# Side-chain edits in a minibinder modelled against a bacterial Maf-like protein

The target, a bacterial Maf-like protein, had the sequence: MKSVVFCSSARFAKDLDAFMGRLHALAKEKGMRLTILHPEFAMDQHHLHHLSEKERLKDPVYRAEIAGKVYDHLFRKVRTADICFVYNKDGYIGANVTGELFAAAVLGKMVYALDEKTLMGHYPHDLYEEPSVRKLVHEVISTPEDLLERLI

The starting design, a minibinder of 74 residues, had the sequence: RRRRSFFFDDDDDEEEVEQFREFILEMGRALGVPRERVERFLDGRRALLRRLAGAFRELPEIFREVFDQFEREQ

Modelled complex:
């Protein structure tokens, strides 16, 4: 059985769900056992929805919730998965995903990404190219079909 | 970062690079990777570390808490 962990900004949750859903359907069609691991994006602190992430991080309950989810994703999912897929839609890589990418690289995992661009900064309009991060990516794979081909 | 330092602003880049390097070494330790292997991974990647120093400023509080949680669970 093979496992893929997805690393993604919460901003892309809907698009990521569609991507993973298509991948799951394709694996079932081919009789392939595939475990898809993904971040937990649900937030218990609903009263903070209107705030920026910088403002949310001032709240210690929110910080503890996010740290727990990052811990779970890093140490239970990224560490144990066979491959890591960075879902950098529009090229954007956030701070938590950057940390997870480095962890995957240090562990020697096969790392794929959605987009050739590796953009950092403040999504969506204040971004800059960080081509050095691109060197940590083994291959860019833009469709669930192509990703399944690599898992076979 | 709003503080003025009359004489030392230009030297902070190398300190930030070293802090980020230590962050990656701590992450490797928490992941159970031999320190020497993490050090070899980082060798020759100092330009990468320098370019990411700003992103390190945005990472660290959450990841420090993550590493603290990992240590408590060991």
């Amino acid at each position: 059985m093979k496992s893929v962990v997805f690393c993604s900004s919460a901003r892309f949750a809907k698009d990521l769900d569609a991507f993973m859903g298509r991948l799951h359907a394709l694996a079932k069609e081919k009789g392939m056992r595939l475990t898809i691991l993904h971040p937990e994006f649900a937030m218990d602190q609903h009263h903070l929805h209107h705030l920026s992430e910088k403002e949310r991080l001032k709240d210690p309950v929110y910080r503890a919730e996010i740290a727990g989810k990052v811990y779970d994703h890093l140490f239970r999912k990224v560490r144990t998965a066979d491959i890591c897929f960075v879902y950098n839609k529009d090229g954007y890589i956030g701070a938590n995903v950057t940390g997870e990418l480095f962890a995957a690289a240090v562990l020697g995992k096969m790392v794929y990404a959605l987009d050739e661009k590796t953009l950092m900064g403040h999504y969506p309009h204040d971004l800059y190219e960080e081509p050095s991060v691109r060197k940590l990516v083994h291959e860019v794979i833009s469709t669930p079909e192509d990703l399944l081909e690599r898992l076979i | 970062r709003r503080r003025r330092s009359f004489f030392f602003d230009d030297d902070d880049d190398e300190e930030e690079v070293e802090q980020f390097r230590e962050f990656i070494l701590e992450m490797g330790r928490a992941l159970g990777v031999p320190r020497e292997r993490v050090e070899r991974f980082l060798d020759g990647r100092r330009a990468l570390l320098r370019r990411l120093a700003g992103a390190f400023r945005e990472l660290p509080e959450i990841f420090r808490e993550v590493f603290d949680q990992f240590e408590r669970e060991q």

The site was mostly helical, drawing on the target's stretches from Arg63 to Arg79, Ala95 to Leu107 and Pro131 to Leu136, with Met120, Tyr128 and Glu130 in loops. All structures and outcomes were computed rather than measured, each effect coming from a comparison of predicted interfaces. Each mutant was built on, and judged against, the best design so far, here called the template.

## Helices 1 and 3 and the loop before helix 3

The first mutant carried I24W/E73Y, in binder helices 1 and 3. The starting design had no reliable pose on the target, so neither old residue had assignable contacts. The pair likely made the binder looser than the template. The mutant could not be placed reliably either, leaving the loss unexplained.

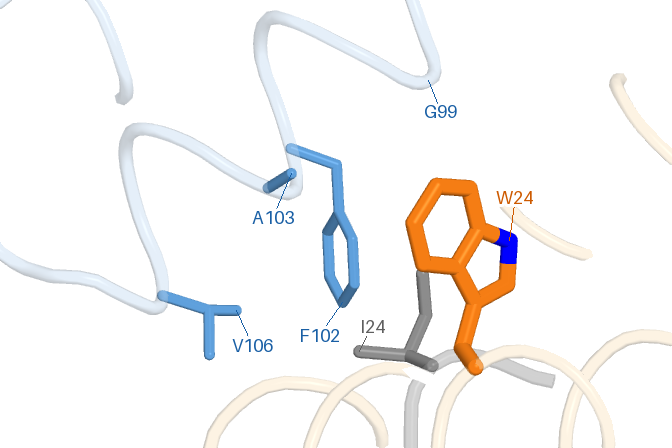
I24W near target Gly99, Phe102, Ala103 and Val106, with the old side chain gray, the new one orange and target residues blue. Each close-up shows one of several predicted models, with close polar atoms joined by dashes; only those that persist from model to model count as bonds in the text.

Q69L put a hydrophobic side chain in place of Gln69 in helix 3, whose partners were likewise unknown. Compared with the template, this mutant showed a predicted loss of affinity. Its pose remained uncertain.

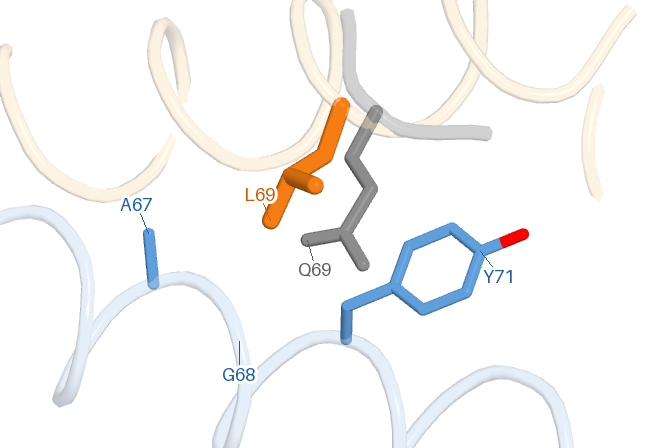
Q69L near target Ala67, Gly68 and Tyr71.

Q69D gave the same position a short acidic side chain. The computed call was worse. Again, no dependable pose emerged to suggest why.

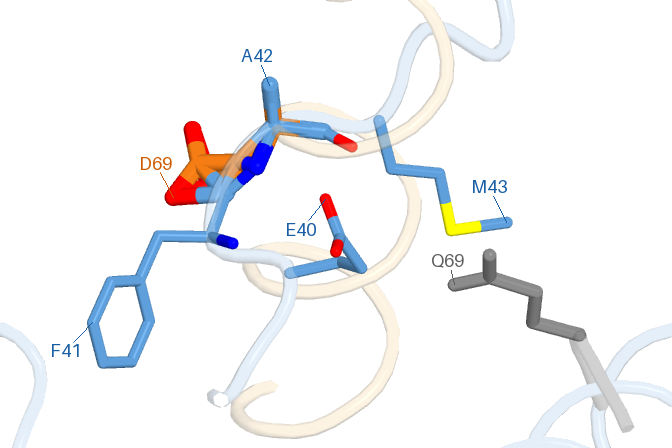
Q69D near target Glu40, Phe41, Ala42 and Met43, with the old binder laid onto the new pose.

R57P changed the loop between helices 2 and 3, where Arg57 had no assignable partners. The outcome was a predicted gain in binding, and the mutant became the template. The binder now had a credible pose, although Pro57 made no lasting target contact. Proline restricts the backbone and may have helped set the flanking helices in position.

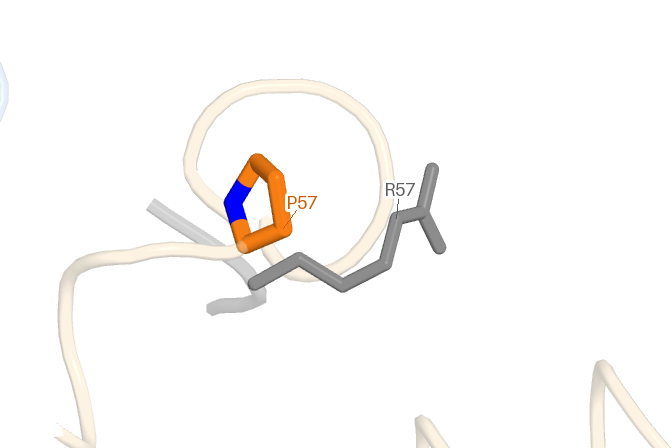
R57P, with no target residue close enough to be drawn.

## Helix 2 and its neighbours in helices 1 and 3

R37I/F41I/R51K/F70L altered helices 2 and 3. Binder Arg37 had grazed target Val106 and Gly108, Phe41 had rested on Ala105, Val106 and Leu136, Arg51 had formed a salt bridge with Glu130, and Phe70 had lain against Tyr71 and Phe75. With these edits, predicted affinity fell steeply. The pose became unreliable. Removing aromatic rings from separate hydrophobic patches was a plausible cause, but no edit could be blamed individually.

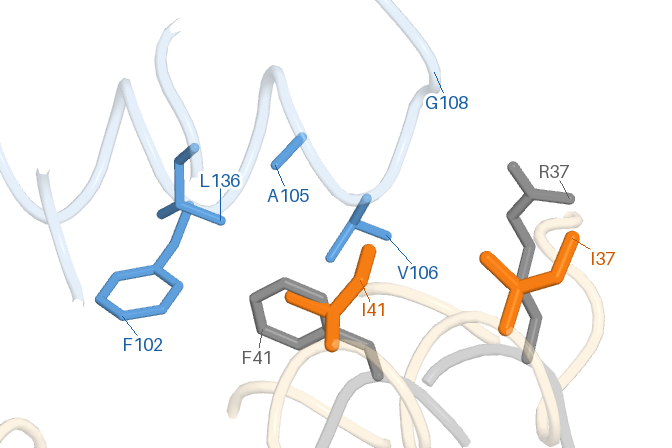
F41I and R37I near target Phe102, Ala105, Val106, Gly108 and Leu136.

Q19R/L48I/L52M/Q69R spanned all three helices. Binder Gln19 had made no steady contact, Leu48 had met target Phe102, Glu130 and Ser132, Leu52 had met Phe102 and Met120, and Gln69 had touched Tyr71. The modelled interaction was reinforced, and all four edits were kept. Arg19 stayed off the target, Ile48 exchanged Glu130 for Val133, Met52 added Glu130 and Val133, and Arg69 added Gly68. The longer side chains at 52 and 69 may have covered more surface, though this mutant could not apportion the credit.

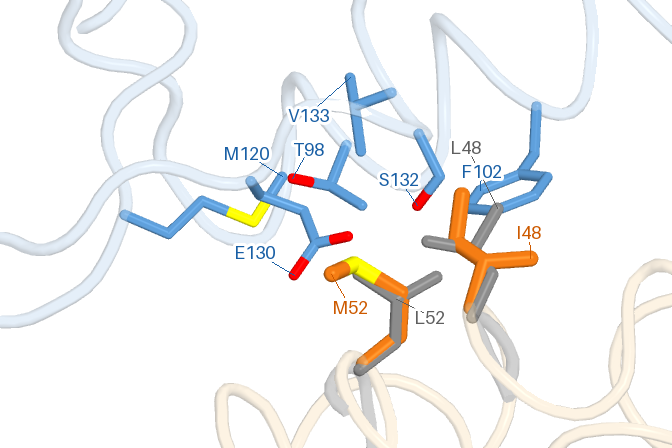
L52M and L48I near target Phe102, Met120, Glu130, Ser132 and Val133.

L49V shortened a helix 2 residue with no steady target contact. It likely made the binder tighter than the template and was carried forward. Val49 also stayed clear of the target, while binder Met27 and Ile48 lost target Phe102, and Phe41 lost Leu136. The contacts did not explain the gain.

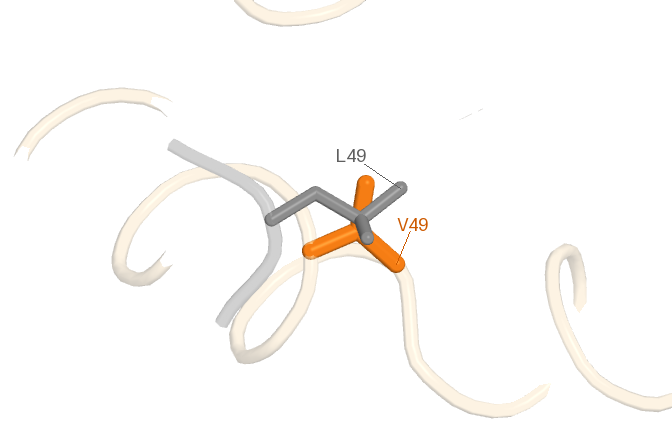
L49V, with no target residue near enough to be shown.

E58D/L59E changed the start of helix 3, where Glu58 had brushed target Ala95 and Leu59 had packed against Ala95, Thr98 and Gly99. Relative to the template, the mutant showed a large predicted loss of affinity. Asp58 made no steady contact, Glu59 only skimmed Ala95, and binder Phe56 lost target Met120, although new contacts appeared elsewhere. A carboxylate was probably a poor substitute for leucine on this uncharged patch, but the edits were not separated.

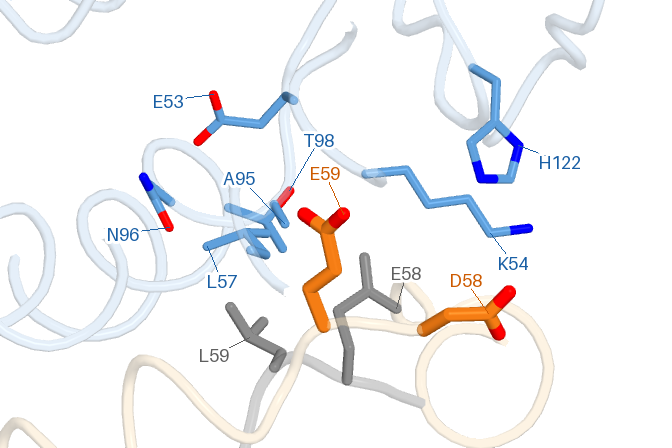
L59E and E58D near target Leu57, Ala95, Asn96 and Thr98.

A53K/R69Q combined a lysine in helix 2 with the original glutamine at 69. Binder Ala53 had had no regular target partner, whereas Arg69 had lain along Gly68 and Tyr71. The computed call was much worse. Lys53 found no partner, Gln69 kept only Tyr71, and Ile48 regained target Phe102. These shifts seemed too small to explain the loss, which could have come from either edit.

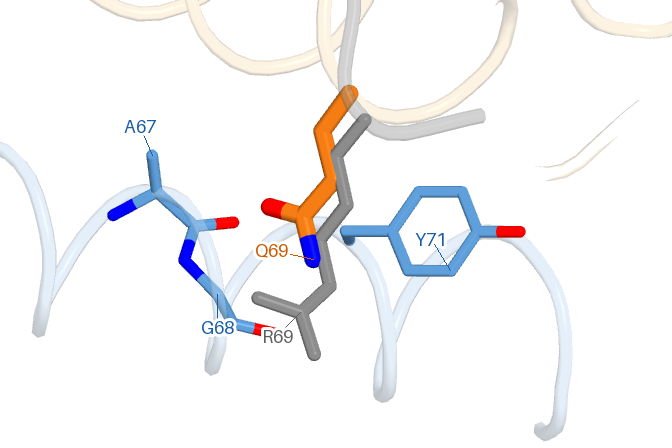
R69Q near target Ala67, Gly68 and Tyr71.

M52L restored leucine in helix 2, where Met52 had contacted target Phe102, Met120, Glu130 and Val133. The result was a predicted loss of binding. Leu52 retained all of these except Met120. Because the edit stood alone, it suggested that the longer, flexible methionine spanned this hydrophobic surface better.

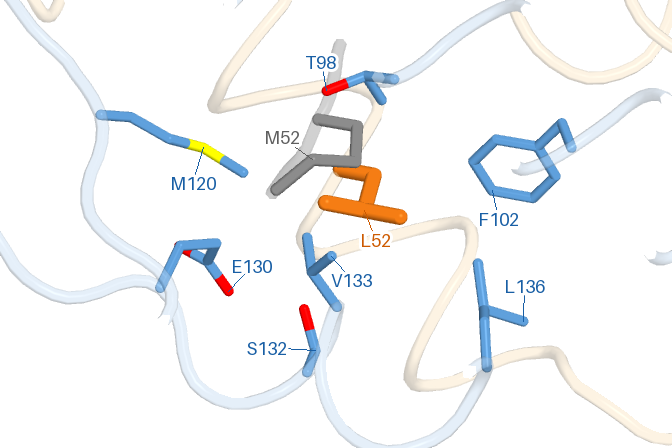
M52L near target Phe102, Met120, Glu130 and Val133.

## Binder helices 2 and 3 beside target Ala105, Asn96 and Glu130

F41W/I62L edited helices 2 and 3. Binder Phe41 had sat against target Phe102, Ala105 and Val106, while Ile62 had only grazed Leu57 and Asn96. Predicted affinity rose, and this mutant became the template. Trp41 kept the old partners, added Leu136 and formed a hydrogen bond to the backbone of Ala105, whereas Leu62 merely brushed Ala95. Binder Ile48 gained Phe102 and Leu136, and the backbone of Ala55 bonded to target Tyr128. The indole, offering a broad face and an NH donor, was the likelier contributor, although it was not introduced alone.

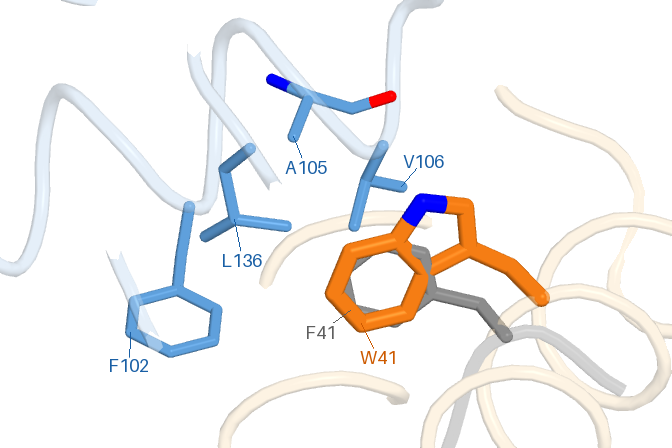
F41W near target Phe102, Ala105, Val106 and Leu136.

W41Y then exchanged that indole, with its hydrophobic contacts and bond to target Ala105, for a phenol. The modelled interaction was badly undermined. Tyr41 touched only Ala105 and Val106 and made no hydrogen bond. Binder Ile48 lost target Phe102 and Leu136, and Met52 lost Met120, though Leu59 picked up Gly99. The size of tryptophan and the placement of its donor apparently mattered, and may have steadied the rest of helix 2.

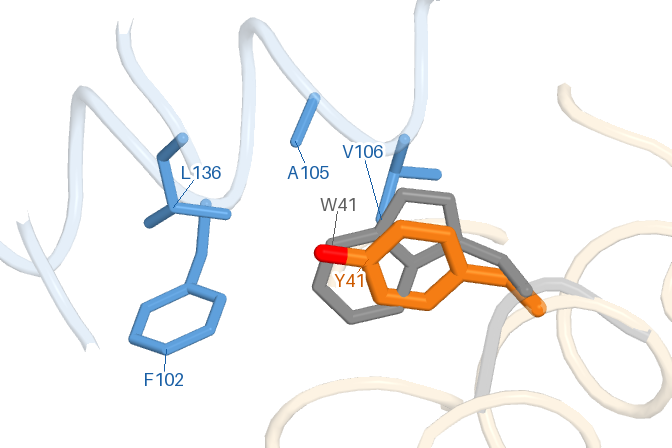
W41Y near target Phe102, Ala105, Val106 and Leu136.

R45E/R51I removed two positive charges from helix 2. Binder Arg45 had lightly touched target Leu136, and Arg51 had packed against Glu130 and Ser132, forming a salt bridge with the former. The pair likely made the binder far looser than the template. Glu45 had no steady contact and Ile51 kept only Ser132. Trp41 lost Leu136 and its bond to Ala105, and Ile48 lost Phe102. The broken salt bridge probably contributed, though the charge reversal at 45 might also have done so.

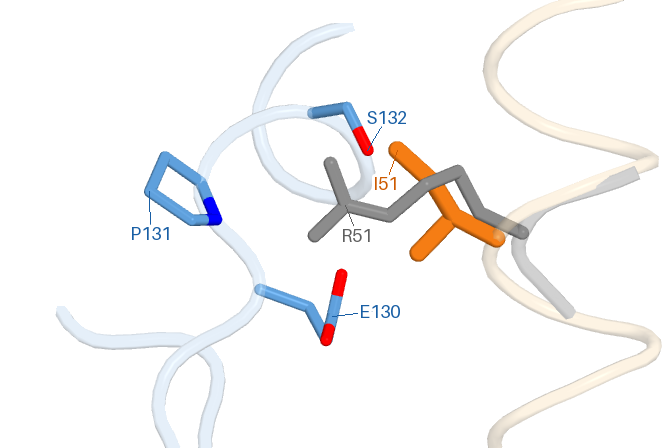
R51I near target Glu130, Pro131 and Ser132.

## Helix 1 and the surface from target Tyr71 to Leu107

I24V trimmed a helix 1 residue that had packed against target Phe102. Compared with the template, the mutant showed a predicted gain in affinity, and the edit was retained. Val24 only skimmed Phe102 and Val106, but binder Met27 and Leu31 now reached target Leu74, and Val38 reached Val106, while Arg69 lost Gly68. A smaller side chain may have let helix 1 settle closer, consistent with the earlier loss when tryptophan was tried here alongside E73Y.

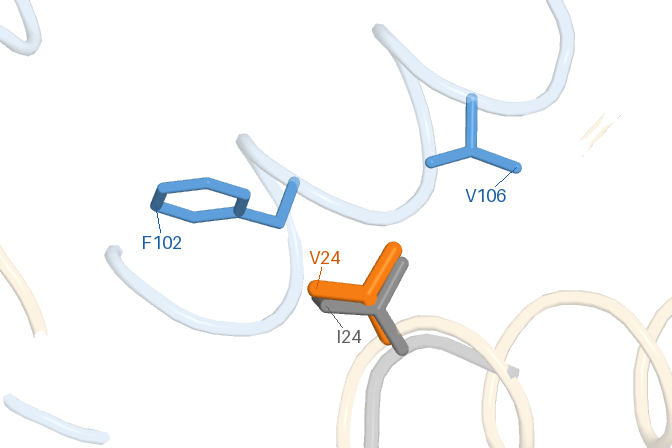
I24V near target Phe102 and Val106.

F20Y added a hydroxyl to a helix 1 ring that had rested on target Phe102. The computed call was worse. Tyr20 kept that contact, and binder Phe23, Val24 and Leu59 joined it there, but Met27 lost target Gly99, Ile48 lost Phe102 and Phe56 lost Met120. The hydroxyl found no hydrogen-bond partner on the target and may have disturbed the surrounding packing.

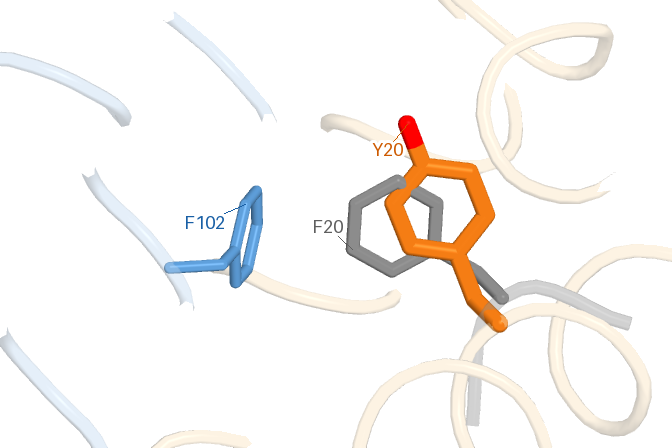
F20Y near target Phe102.

M27Y/L31Y placed two tyrosines in helix 1. Binder Met27 had covered target Leu74, Gly99 and Ala103, and Leu31 had met Leu74, Arg79, Ala103 and Leu107. The outcome was a large predicted loss of binding. No trustworthy pose remained. The rigid, polar-tipped rings were perhaps too bulky for helices meeting closely over glycine and alanine.

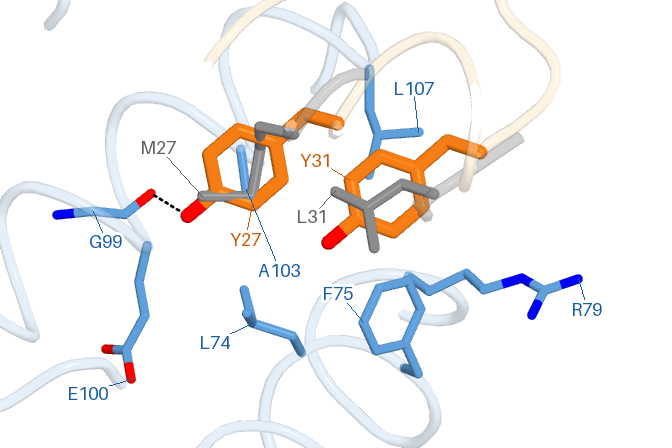
L31Y and M27Y near target Leu74, Arg79, Gly99, Ala103 and Leu107.

M27F/F56L added a ring at Met27, over the same target residues, and removed one from loop residue Phe56, which had contacted target Ala95, Thr98 and Met120. Predicted affinity fell sharply. Phe27 kept the methionine's partners, but Leu56 lost Ala95. Binder Leu31 and Phe70 lost target Leu74, while Ala30 and Leu31 gained Phe75, and Arg69 regained Gly68. The ring at 27 may have displaced its neighbours, or leucine may have underfilled the space at 56.

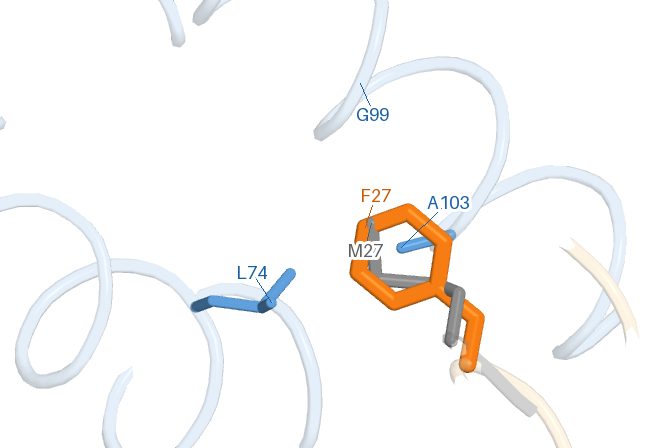
M27F near target Leu74, Gly99 and Ala103.

F20M/F70N replaced aromatic residues in helices 1 and 3. Binder Phe20 had lain on target Phe102, and Phe70 on Tyr71, Leu74 and Phe75. The modelled interaction was severely weakened. Met20 scarcely reached Phe102 and Asn70 lost Leu74. Binder Leu31 also lost Leu74, Val38 lost Val106, and Trp41 lost its hydrogen bond, despite new contacts with target Phe75 and Tyr128. Both patches probably preferred a broad nonpolar ring, though the edits' shares were unknown.

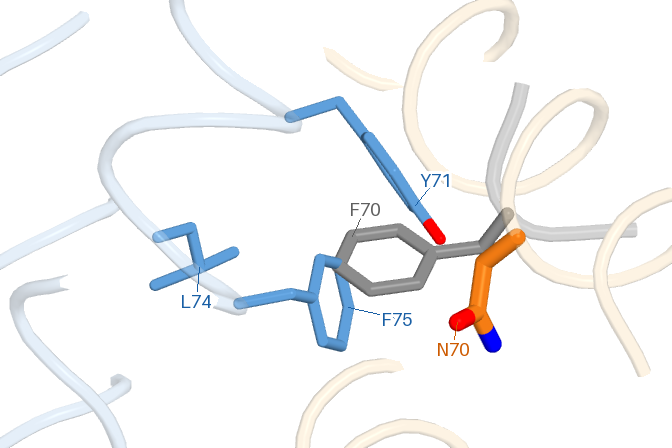
F70N near target Tyr71, Leu74 and Phe75.

## What the target wants from a binder

The best design carried Q19R/I24V/F41W/L48I/L49V/L52M/R57P/I62L/Q69R. It had a confidently modelled interface and was predicted to bind far better than the starting design.

Its sequence was: RRRRSFFFDDDDDEEEVERFREFVLEMGRALGVPRERVERWLDGRRAIVRRMAGAFPELPELFREVFDRFEREQ

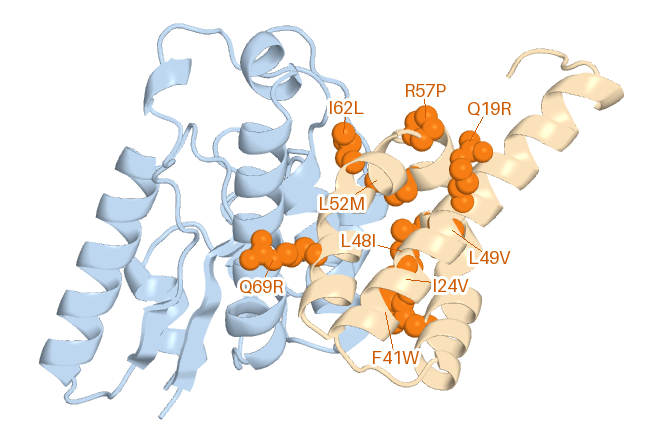
The final complex, with the target pale blue, the binder pale orange and side chains that differ from the start as orange spheres.

The predictions favored hydrophobic coverage centred on target Phe102. Single edits supported tryptophan at binder position 41, bonding to the Ala105 backbone, methionine at 52, reaching Met120, phenylalanine at 20 and the compact valine at 24. Pro57 and Val49 also helped in the models without steadily touching the target.

Combined edits pointed less firmly to nonaromatic Met27 and Leu31 over target Leu74 and Ala103, hydrophobic Phe56 and Leu59 at Ala95 and Thr98, and Phe70 against Tyr71, Leu74 and Phe75. They also favored arginine at 51, paired with target Glu130, and at 69, beside Tyr71. Binder Ile48, Phe63 and Val66 added further packing, and Glu65 formed a salt bridge with target Arg63, but their individual roles went untested.

The predictions argued against tyrosine at binder positions 20 and 41 and leucine at 52. More tentatively, they disfavored rings at 24, 27 and 31, charged or polar side chains at 59 and 70, and loss of the positive charge facing target Glu130.